# Mutations in a minibinder against a ParB/Sulfiredoxin domain-containing protein

The target is a ParB/Sulfiredoxin domain-containing protein from the Rhizobium/Agrobacterium group.

Target sequence: MTTLLGLTYISNEKVPLADLDDYVTVQVPSAGFDQHLGNYAPWFWSIDRRGGGGVDFKQGKYDYWVRRIGSNQPIGFPVLSPTSKEEGWISVMDGRHRIMAIVDSGRQAFAARLPRLLLGTAQMTIPGLEIFDL

Starting binder sequence: MERKDWIALRLKFSKVYEERLIKNAKEEDISKEDLEIIKKNLKTVKEGKKELAKMKKEGASDEEYKKVLKGLAGVDNYFI

The predicted pose of the binder on its target:
């Protein structure tokens, strides 16, 4: 359980592998992550920023996370992953809508689970990403 | 990070993604259009899993690896 900028993060029920020792909890700057996804997954981020209706965007999921964050309910960690497009790029295995809702709330950072093997890559490509020191 | 480590990590994630697709296919209110997409993505993920497992054991040319990753990229983009 982790608290960051008024949000309480709990284990992600959809990605149980993210609770294993080969994962780390990271603090991810919202601006750095927004820039990263714009460069490496523009179809996802561009579609969402144009007002929805994209391939992966579901308005109902986004609205759910906006409400859950606004009511200060615990949320499952987003889980970061290797991108399918190219080695070294970071994608989101689960939690795209909740990350979007957190960023849109004006919070400057969010917490996530990241495979330990990706830490070096993530720090190079997502400005300001750090291990979340408890 | 070495290619073998990337292949192993992607194999792990493909297994998780397959499980999510199976679960989503069982949603009571799923549209016929979404179910068709899930079925196609399941076929792709299952094939990609087999290829990633083979590559983990035997290695792969750059061309073979990129082809499998390109196929899997479409699956990554549809269900989160």
């Amino acid at each position: 359980m982790t608290t960051l900028l008024g949000l309480t993060y709990i284990s992600n029920e959809k990605v149980p592998l993210a609770d294993l020792d080969d994962y780390v909890t990271v603090q991810v700057p919202s601006a750095g992550f927004d820039q990263h996804l714009g460069n490496y997954a523009p179809w996802f981020w561009s579609i969402d920023r144009r007002g929805g209706g994209g391939v992966d965007f579901k308005q109902g999921k986004y609205d759910y996370w906006v409400r859950r964050i606004g009511s200060n309910q615990p949320i499952g960690f987003p889980v970061l992953s290797p991108t399918s497009k190219e080695e070294g790029w970071i994608s989101v295995m689960d939690g795209r809508h909740r990350i979007m809702a957190i960023v849109d709330s004006g919070r400057q950072a969010f917490a996530a689970r990241l495979p330990r093997l990706l830490l070096g890559t993530a720090q190079m490509t997502i400005p300001g990403l750090e291990i979340f020191d408890l | 990070m070495e290619r073998k480590d990337w292949i192993a990590l992607r194999l792990k994630f493909s297994k998780v993604y397959e499980e999510r697709l199976i679960k989503n296919a069982k949603e009571e209110d799923i549209s016929k259009e979404d179910l068709e997409i899930i079925k196609k993505n399941l076929k792709t993920v299952k094939e990609g899993k087999k290829e990633l497992a083979k590559m983990k054991k035997e290695g792969a040319s750059d061309e073979e690896y990129k082809k499998v990753l390109k196929g899997l990229a479409g699956v990554d983009n549809y269900f989160i």

All structures and outcomes described here are model predictions, and none comes from an experiment.

## The binder's termini and the first turns of helix 1

Trial 1 introduces M1Y and Y78L, and predicted affinity is essentially unchanged. In the binder's N-terminal loop, Met1 rests against target Leu117 and Leu118, whereas tyrosine reaches only Leu117. In the C-terminal loop, Tyr78 contacts target Val55, whereas leucine just grazes target Trp43 in a shifted pose. The starting design remains the reference, meaning the best design so far, on which each trial is built and against which it is judged.

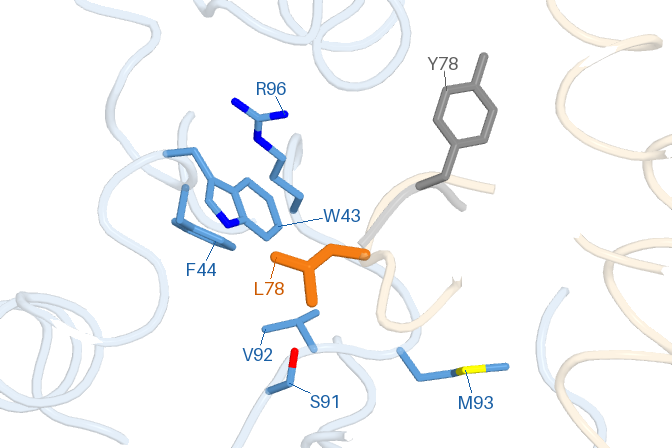
Y78L near target Trp43, Phe44 and Arg96, with the old binder laid onto the new pose (old side chain gray, new one orange, target residues blue). These views use one predicted model apiece and draw its polar contacts as dashes; the text follows the consensus of the predictions, so the two can differ.

In trial 2, L9K decreases predicted affinity. Leu9, on binder helix 1, sits against a nonpolar patch formed by target Pro82, Pro115 and Leu118, and the lysine variant cannot be placed on the target with confidence. The likely cost is bringing a charge into a patch that offers nothing to pair with it.

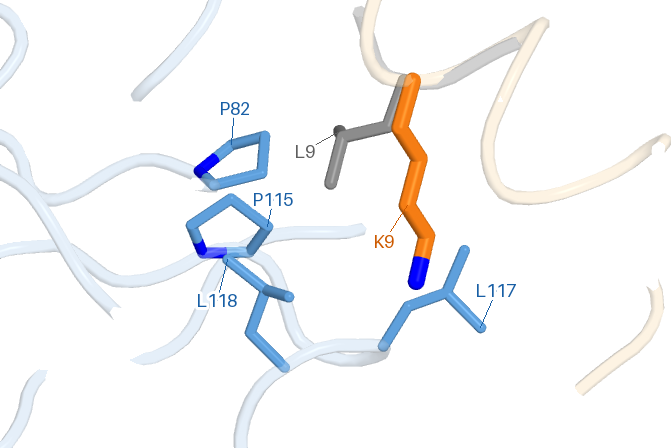
L9K beside target Pro82, Pro115, Leu117 and Leu118, with the variant laid onto the reference pose.

Trial 3 combines L9I with R10G and gives a poorer predicted binder. Both original residues touch target Pro82, and the variant has no reliable pose. Isoleucine branches closer to the backbone and may fit the patch less well, while glycine removes a side chain and tends to destabilize helices. Either mutation could be responsible.

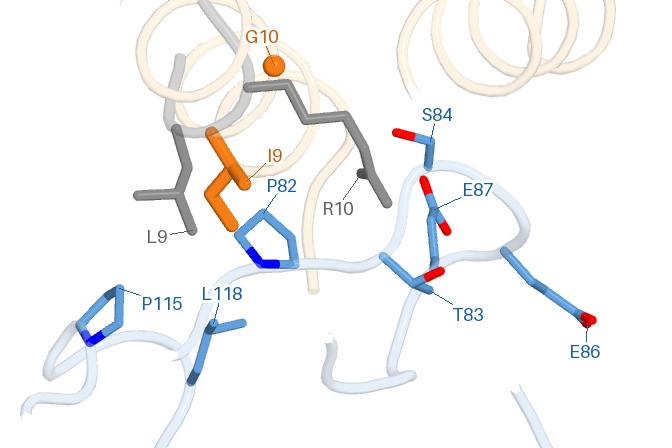
L9I and R10G near target Pro82, Thr83, Pro115 and Leu118, with the variant superimposed on the reference pose.

M1L, in trial 4, is computed to be neutral and is not kept. Like tyrosine before it, leucine retains the contact with target Leu117 and gives up Leu118. Elsewhere, binder Ala73 and Asp76 gain contacts along the target's Thr83–Lys85 loop, while binder Val16 loses target Leu17. The identity of the first residue appears to matter little.

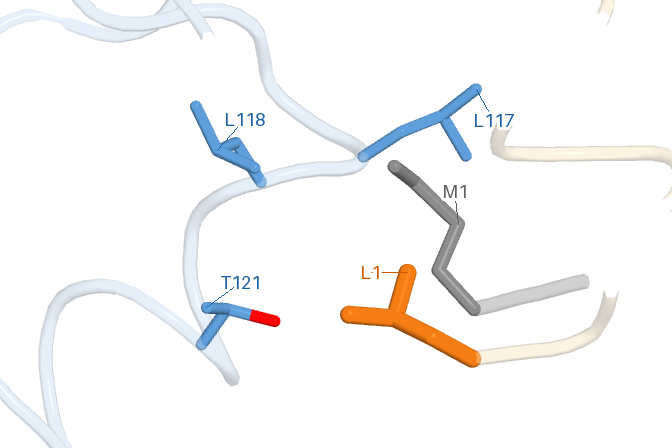
M1L with target Leu117, Leu118 and Thr121.

With R10L, trial 5 scores level with the reference, so arginine stays. Leucine preserves the contact with target Pro82 and adds Ser84, and binder Ala73 and Asn77 gain hydrogen bonds to target Ser84 and Lys85, respectively. A positive charge seems dispensable here, perhaps because either side chain can lay aliphatic carbons against the proline.

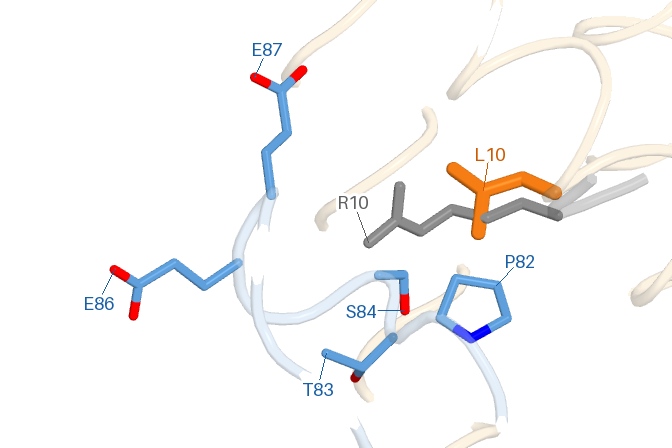
R10L alongside target Pro82, Thr83, Ser84 and Glu87.

Trial 6 pairs L9F with F13M, and predicted affinity decreases. In the reference, binder Phe13 lies one helical turn from Leu9, sharing target Pro82 and Pro115 with it and also touching Tyr23, Ser81 and Met93. The variant's placement is uncertain. Both replacements are hydrophobic, which suggests a problem of shape, although it cannot be assigned to either position.

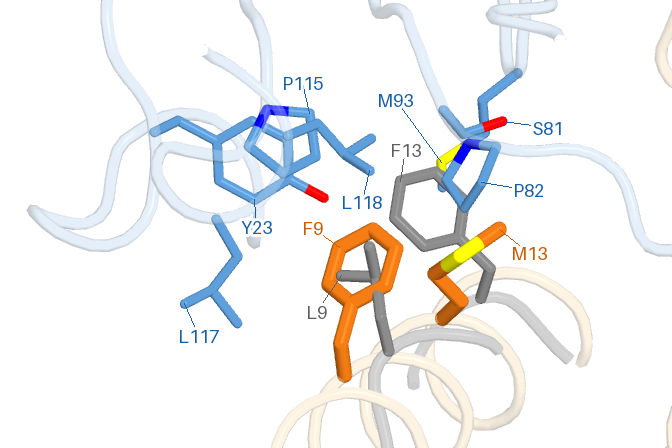
L9F and F13M among target Tyr23, Pro82, Met93, Pro115 and Leu118.

In trial 7, L9N is computed to be unfavorable. Asparagine is close to leucine in size but would present a polar amide to target Pro82, Pro115 and Leu118, and again no dependable pose emerges. Together with L9K, this suggests that the patch needs a nonpolar partner, and that being uncharged is not enough.

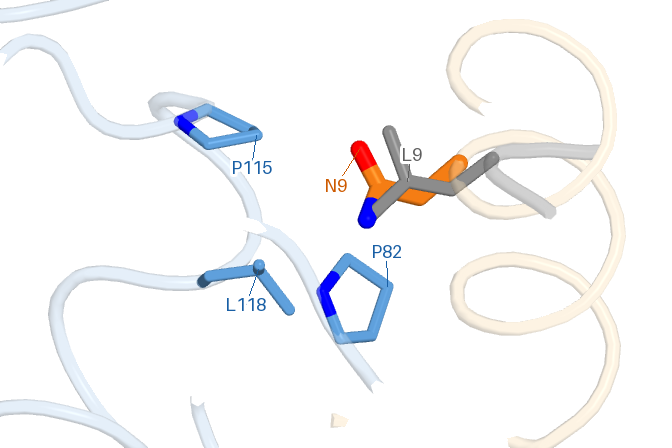
L9N facing target Pro82, Pro115 and Leu118.

## Helix 3 and the C-terminal loop

Trial 8 makes Y65F, which leaves predicted affinity about the same and is not retained. Tyr65, on binder helix 3, leans on target Glu87 and hydrogen-bonds to it. Phenylalanine lacks the hydroxyl and makes no persistent target contact, and the salt bridge from binder Lys12 to target Asp22 also disappears. These polar interactions apparently contribute little net benefit, possibly because water can replace them.

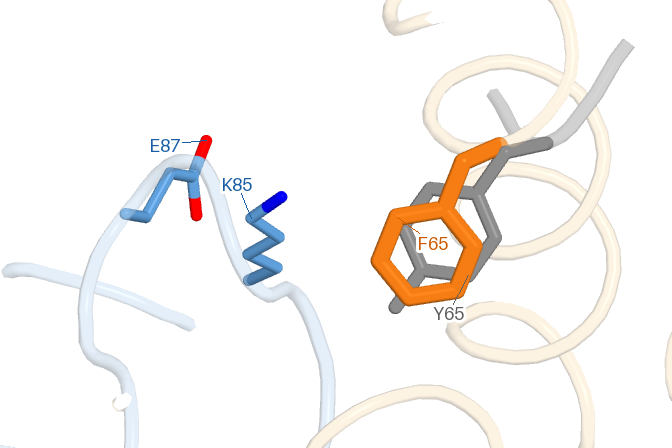
Y65F near target Lys85 and Glu87.

The combination of Y65R and D76Q in trial 9 scores below the reference. Binder Asp76 originally hydrogen-bonds to target Ser84 and, through its backbone, to target Arg96. Arginine at position 65 could in principle pair with target Glu87, but the modelled complex is too uncertain to show this. Losing the carboxylate at 76 or the aromatic ring at 65 could each explain the result.

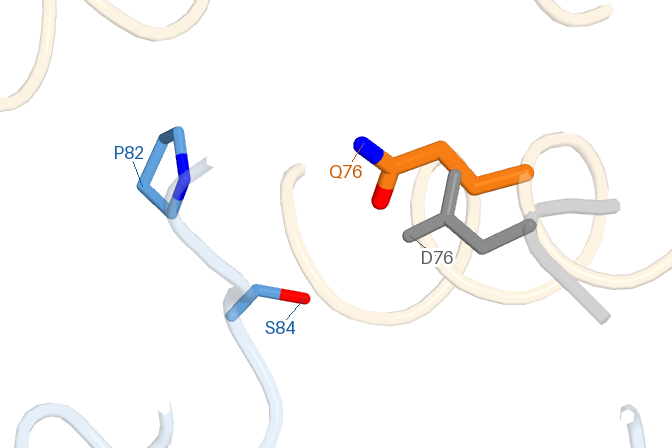
D76Q with target Pro82 and Ser84.

F79W, in trial 10, has no appreciable effect on predicted affinity. Phe79, in the binder's C-terminal loop, has no stable partner on the target, while the larger tryptophan reaches target Asp56. Binder Arg20 also gains a contact with target Val15, and binder Lys23 a hydrogen bond to the backbone of target Glu13. The added contacts bring no computed benefit, and the starting design is still the reference.

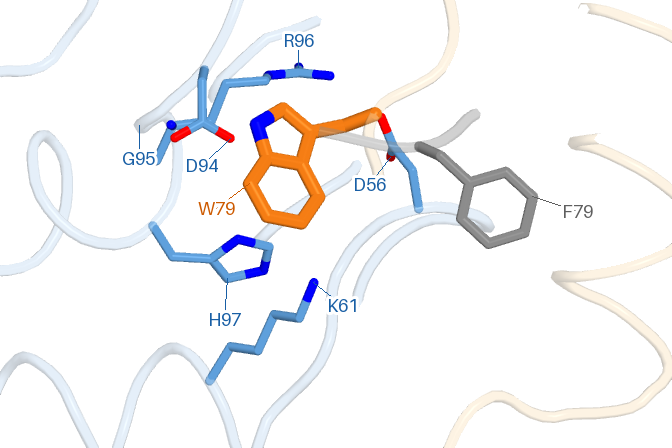
F79W near target Asp56, Lys61, Asp94 and Arg96.

## The target loops around Lys14 and Ser84

Trial 11 introduces R20Y and D76E, and predicted affinity increases greatly. Arg20, on binder helix 1, forms a salt bridge with target Asp94 and a hydrogen bond to the backbone of target Met93, but it also puts a positive charge near target Lys14. Tyrosine keeps the backbone bond, hydrogen-bonds to Asp94 and lies against all three residues. Binder Lys23 and Asn24 now engage Lys14 as well, plausibly helped by the removal of charge repulsion.

On helix 3, the longer Glu76 hydrogen-bonds to both the side chain and the backbone of target Ser84. Some packing is lost, as binder Trp6 and Arg10 leave target Pro82 and binder Leu9 leaves target Pro115. The shares of the two mutations cannot be separated, and both pass into the new reference.

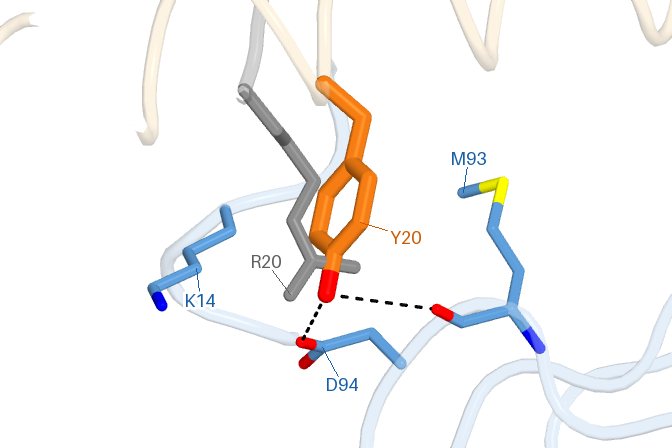
R20Y with target Lys14, Met93 and Asp94.

In trial 12, K23E with L69K yields a poorer predicted binder. Binder Lys23 lies against target Lys14, whereas glutamate hardly reaches it despite the complementary charge. On helix 3, lysine at 69 touches target Ser84 as leucine does. Elsewhere, binder Trp6 loses target Leu118, and binder Arg10 loses a hydrogen bond to the backbone of target Thr83. The pair may loosen the seating of helix 1.

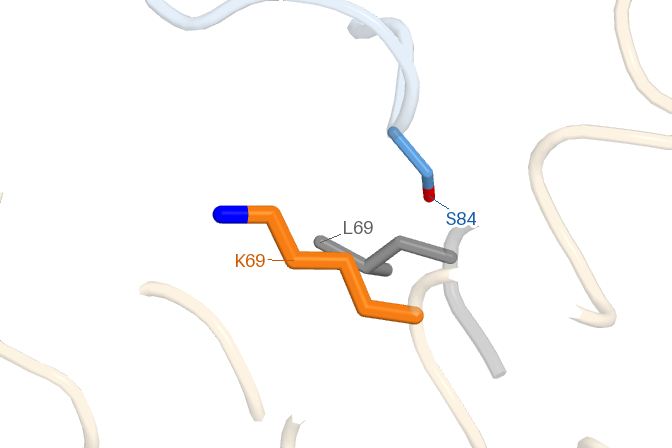
L69K beside target Ser84.

A25P and A73S, in trial 13, score far below the reference. Binder position 25 makes no lasting target contact as either residue, but proline lacks the backbone NH that a helix uses for hydrogen bonding. Distortion of helix 1 would fit the nearby losses: binder Tyr20 no longer bonds to the target Met93 backbone, and binder Lys23 and Asn24 lose interactions with target Lys14. On helix 3, Ala73 touches target Ser84 and Lys85 while serine retains only Lys85, so this mutation may also contribute.

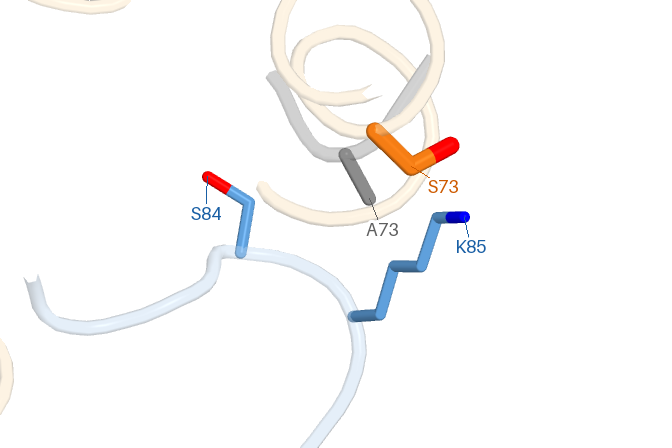
A73S next to target Ser84 and Lys85.

Trial 14 makes L69F alone, which is computed to be unfavorable. Phenylalanine still contacts target Ser84, but binder Glu76 loses its hydrogen bond to that residue's backbone. The bulkier ring may disturb the fit of helix 3 against the loop.

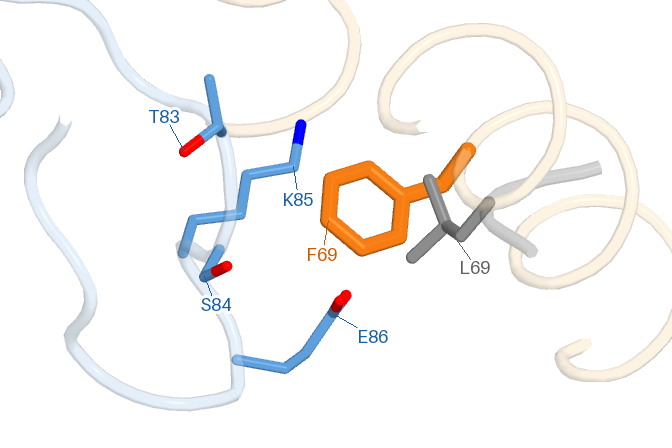
L69F against target Thr83, Ser84, Lys85 and Glu86.

In trial 15, E19R increases predicted affinity. Glu19, on binder helix 1, has no consistent target contact, whereas arginine lies against target Asp19 and forms a salt bridge with it. Binder Lys12 switches its salt bridge from target Asp22 to Asp21, and binder Glu27 gains packing against target Lys14. The charge reversal probably suits this aspartate-rich stretch of the target, and E19R joins the reference.

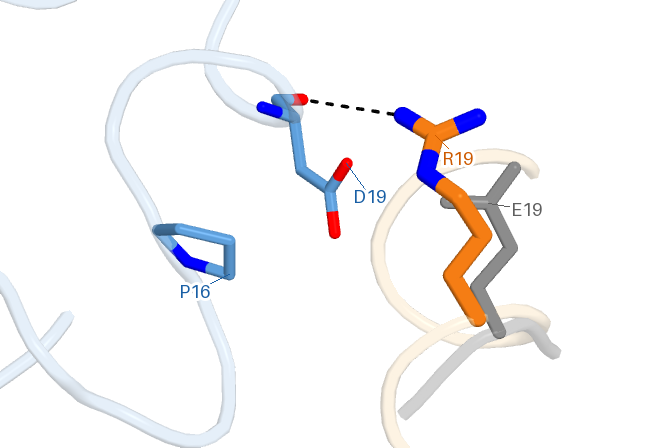
E19R with target Pro16 and Asp19.

Trial 16 combines E27Q with E76L, and predicted affinity decreases. Glu27, in the loop after binder helix 1, forms a salt bridge with target Lys14, which neutral glutamine only brushes. Leucine at 76 touches target Ser84 but cannot make glutamate's hydrogen bonds, and binder Ala73 also loses contact with that serine. Each mutation removes a polar interaction, so either or both may account for the decline.

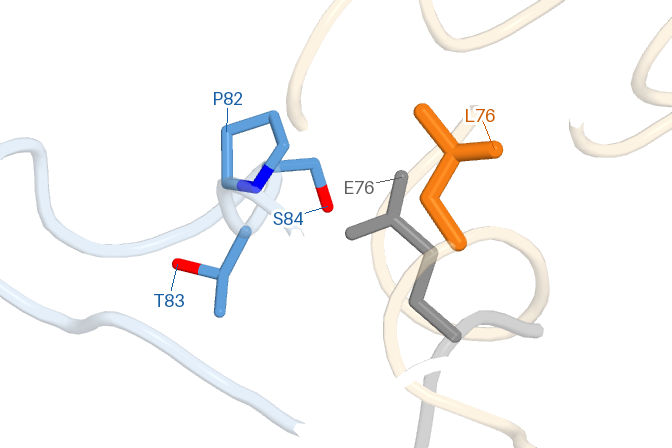
E76L near target Pro82, Thr83 and Ser84.

## The middle of helix 1 and target Pro82

F13N, in trial 17, gives a better predicted binder and is carried into the reference. At this stage binder Phe13 contacts target Ser81, Pro82 and Met93, while the smaller, polar asparagine touches only Pro82 and forms no new hydrogen bond to the target. The contacts do not explain the improvement.

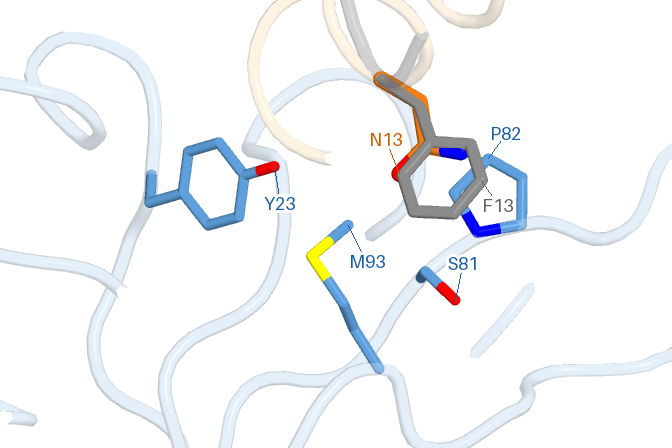
F13N among target Tyr23, Ser81, Pro82 and Met93.

Trial 18, with R10F and N13E, scores below the reference. Phenylalanine exchanges the hydrogen bond between binder Arg10 and the target Thr83 backbone for packing along target Pro82, Thr83 and Ser84. Glutamate at 13 keeps target Pro82, adds Pro115 and hydrogen-bonds to target Tyr23. However, the pose shifts: binder Leu9 loses target Pro115, binder Lys12 its salt bridge to target Asp21, and binder Asn24 its packing against target Lys14. The local gains may be outweighed by a poorer fit along the rest of the helix.

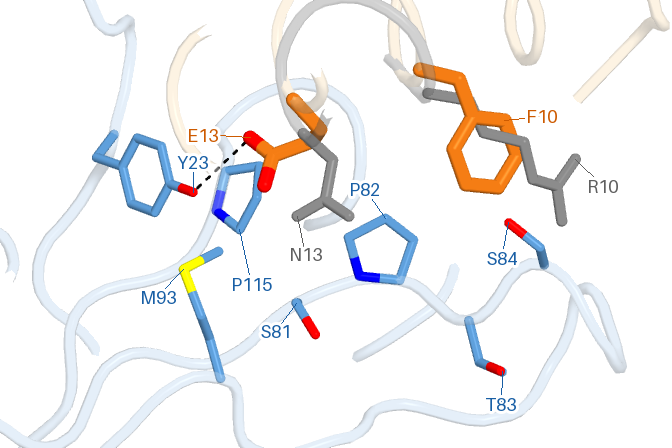
R10F and N13E with target Tyr23, Pro82, Thr83, Ser84 and Pro115.

## The whole interface

The best design is that of trial 17, which carries F13N, E19R, R20Y and D76E. It scores far above the starting design, and its interface is predicted with confidence.

Final binder sequence: MERKDWIALRLKNSKVYERYLIKNAKEEDISKEDLEIIKKNLKTVKEGKKELAKMKKEGASDEEYKKVLKGLAGVENYFI

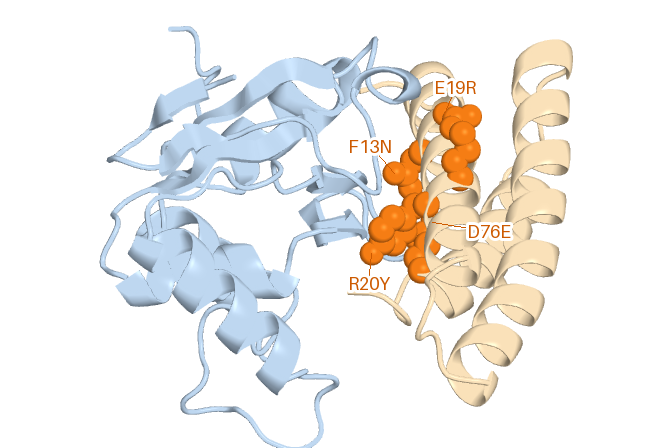
The whole final complex, with the target pale blue, the binder pale orange and the side chains that differ from the start as orange spheres.

The predictions favor a binder whose helix 1 spans several chemically distinct parts of the target. Near its start, Trp6 and Leu9 cover the nonpolar surface around target Leu118, with leucine preferred over the polar residues tried at 9. Binder Val16 and Tyr17 rest on target Met93, while basic residues at 12 and 19 meet target Asp19, Asp21 and Asp22. Position 13 does not need an aromatic ring, and asparagine is preferred over phenylalanine in the background tested.

Around target Lys14 and Asp94, the favored arrangement is a neutral, hydrogen-bonding tyrosine at binder position 20, supported by Lys23, Asn24 and an acidic residue at 27. On helix 3, it is Leu69, a small Ala73 and a hydrogen-bonding Glu76 around target Ser84. The evidence for positions 20, 23, 27, 73 and 76 comes only from paired mutations, and that for 6, 12, 16, 17 and 24 only from modelled contacts.

The predictions disfavor lysine or asparagine at binder position 9 and a bulky ring at 69. Less directly, they argue against proline or glycine within helix 1 and against removing the carboxylates at 27 and 76. The mutations tried in the terminal loops make little predicted difference, even when they add contacts.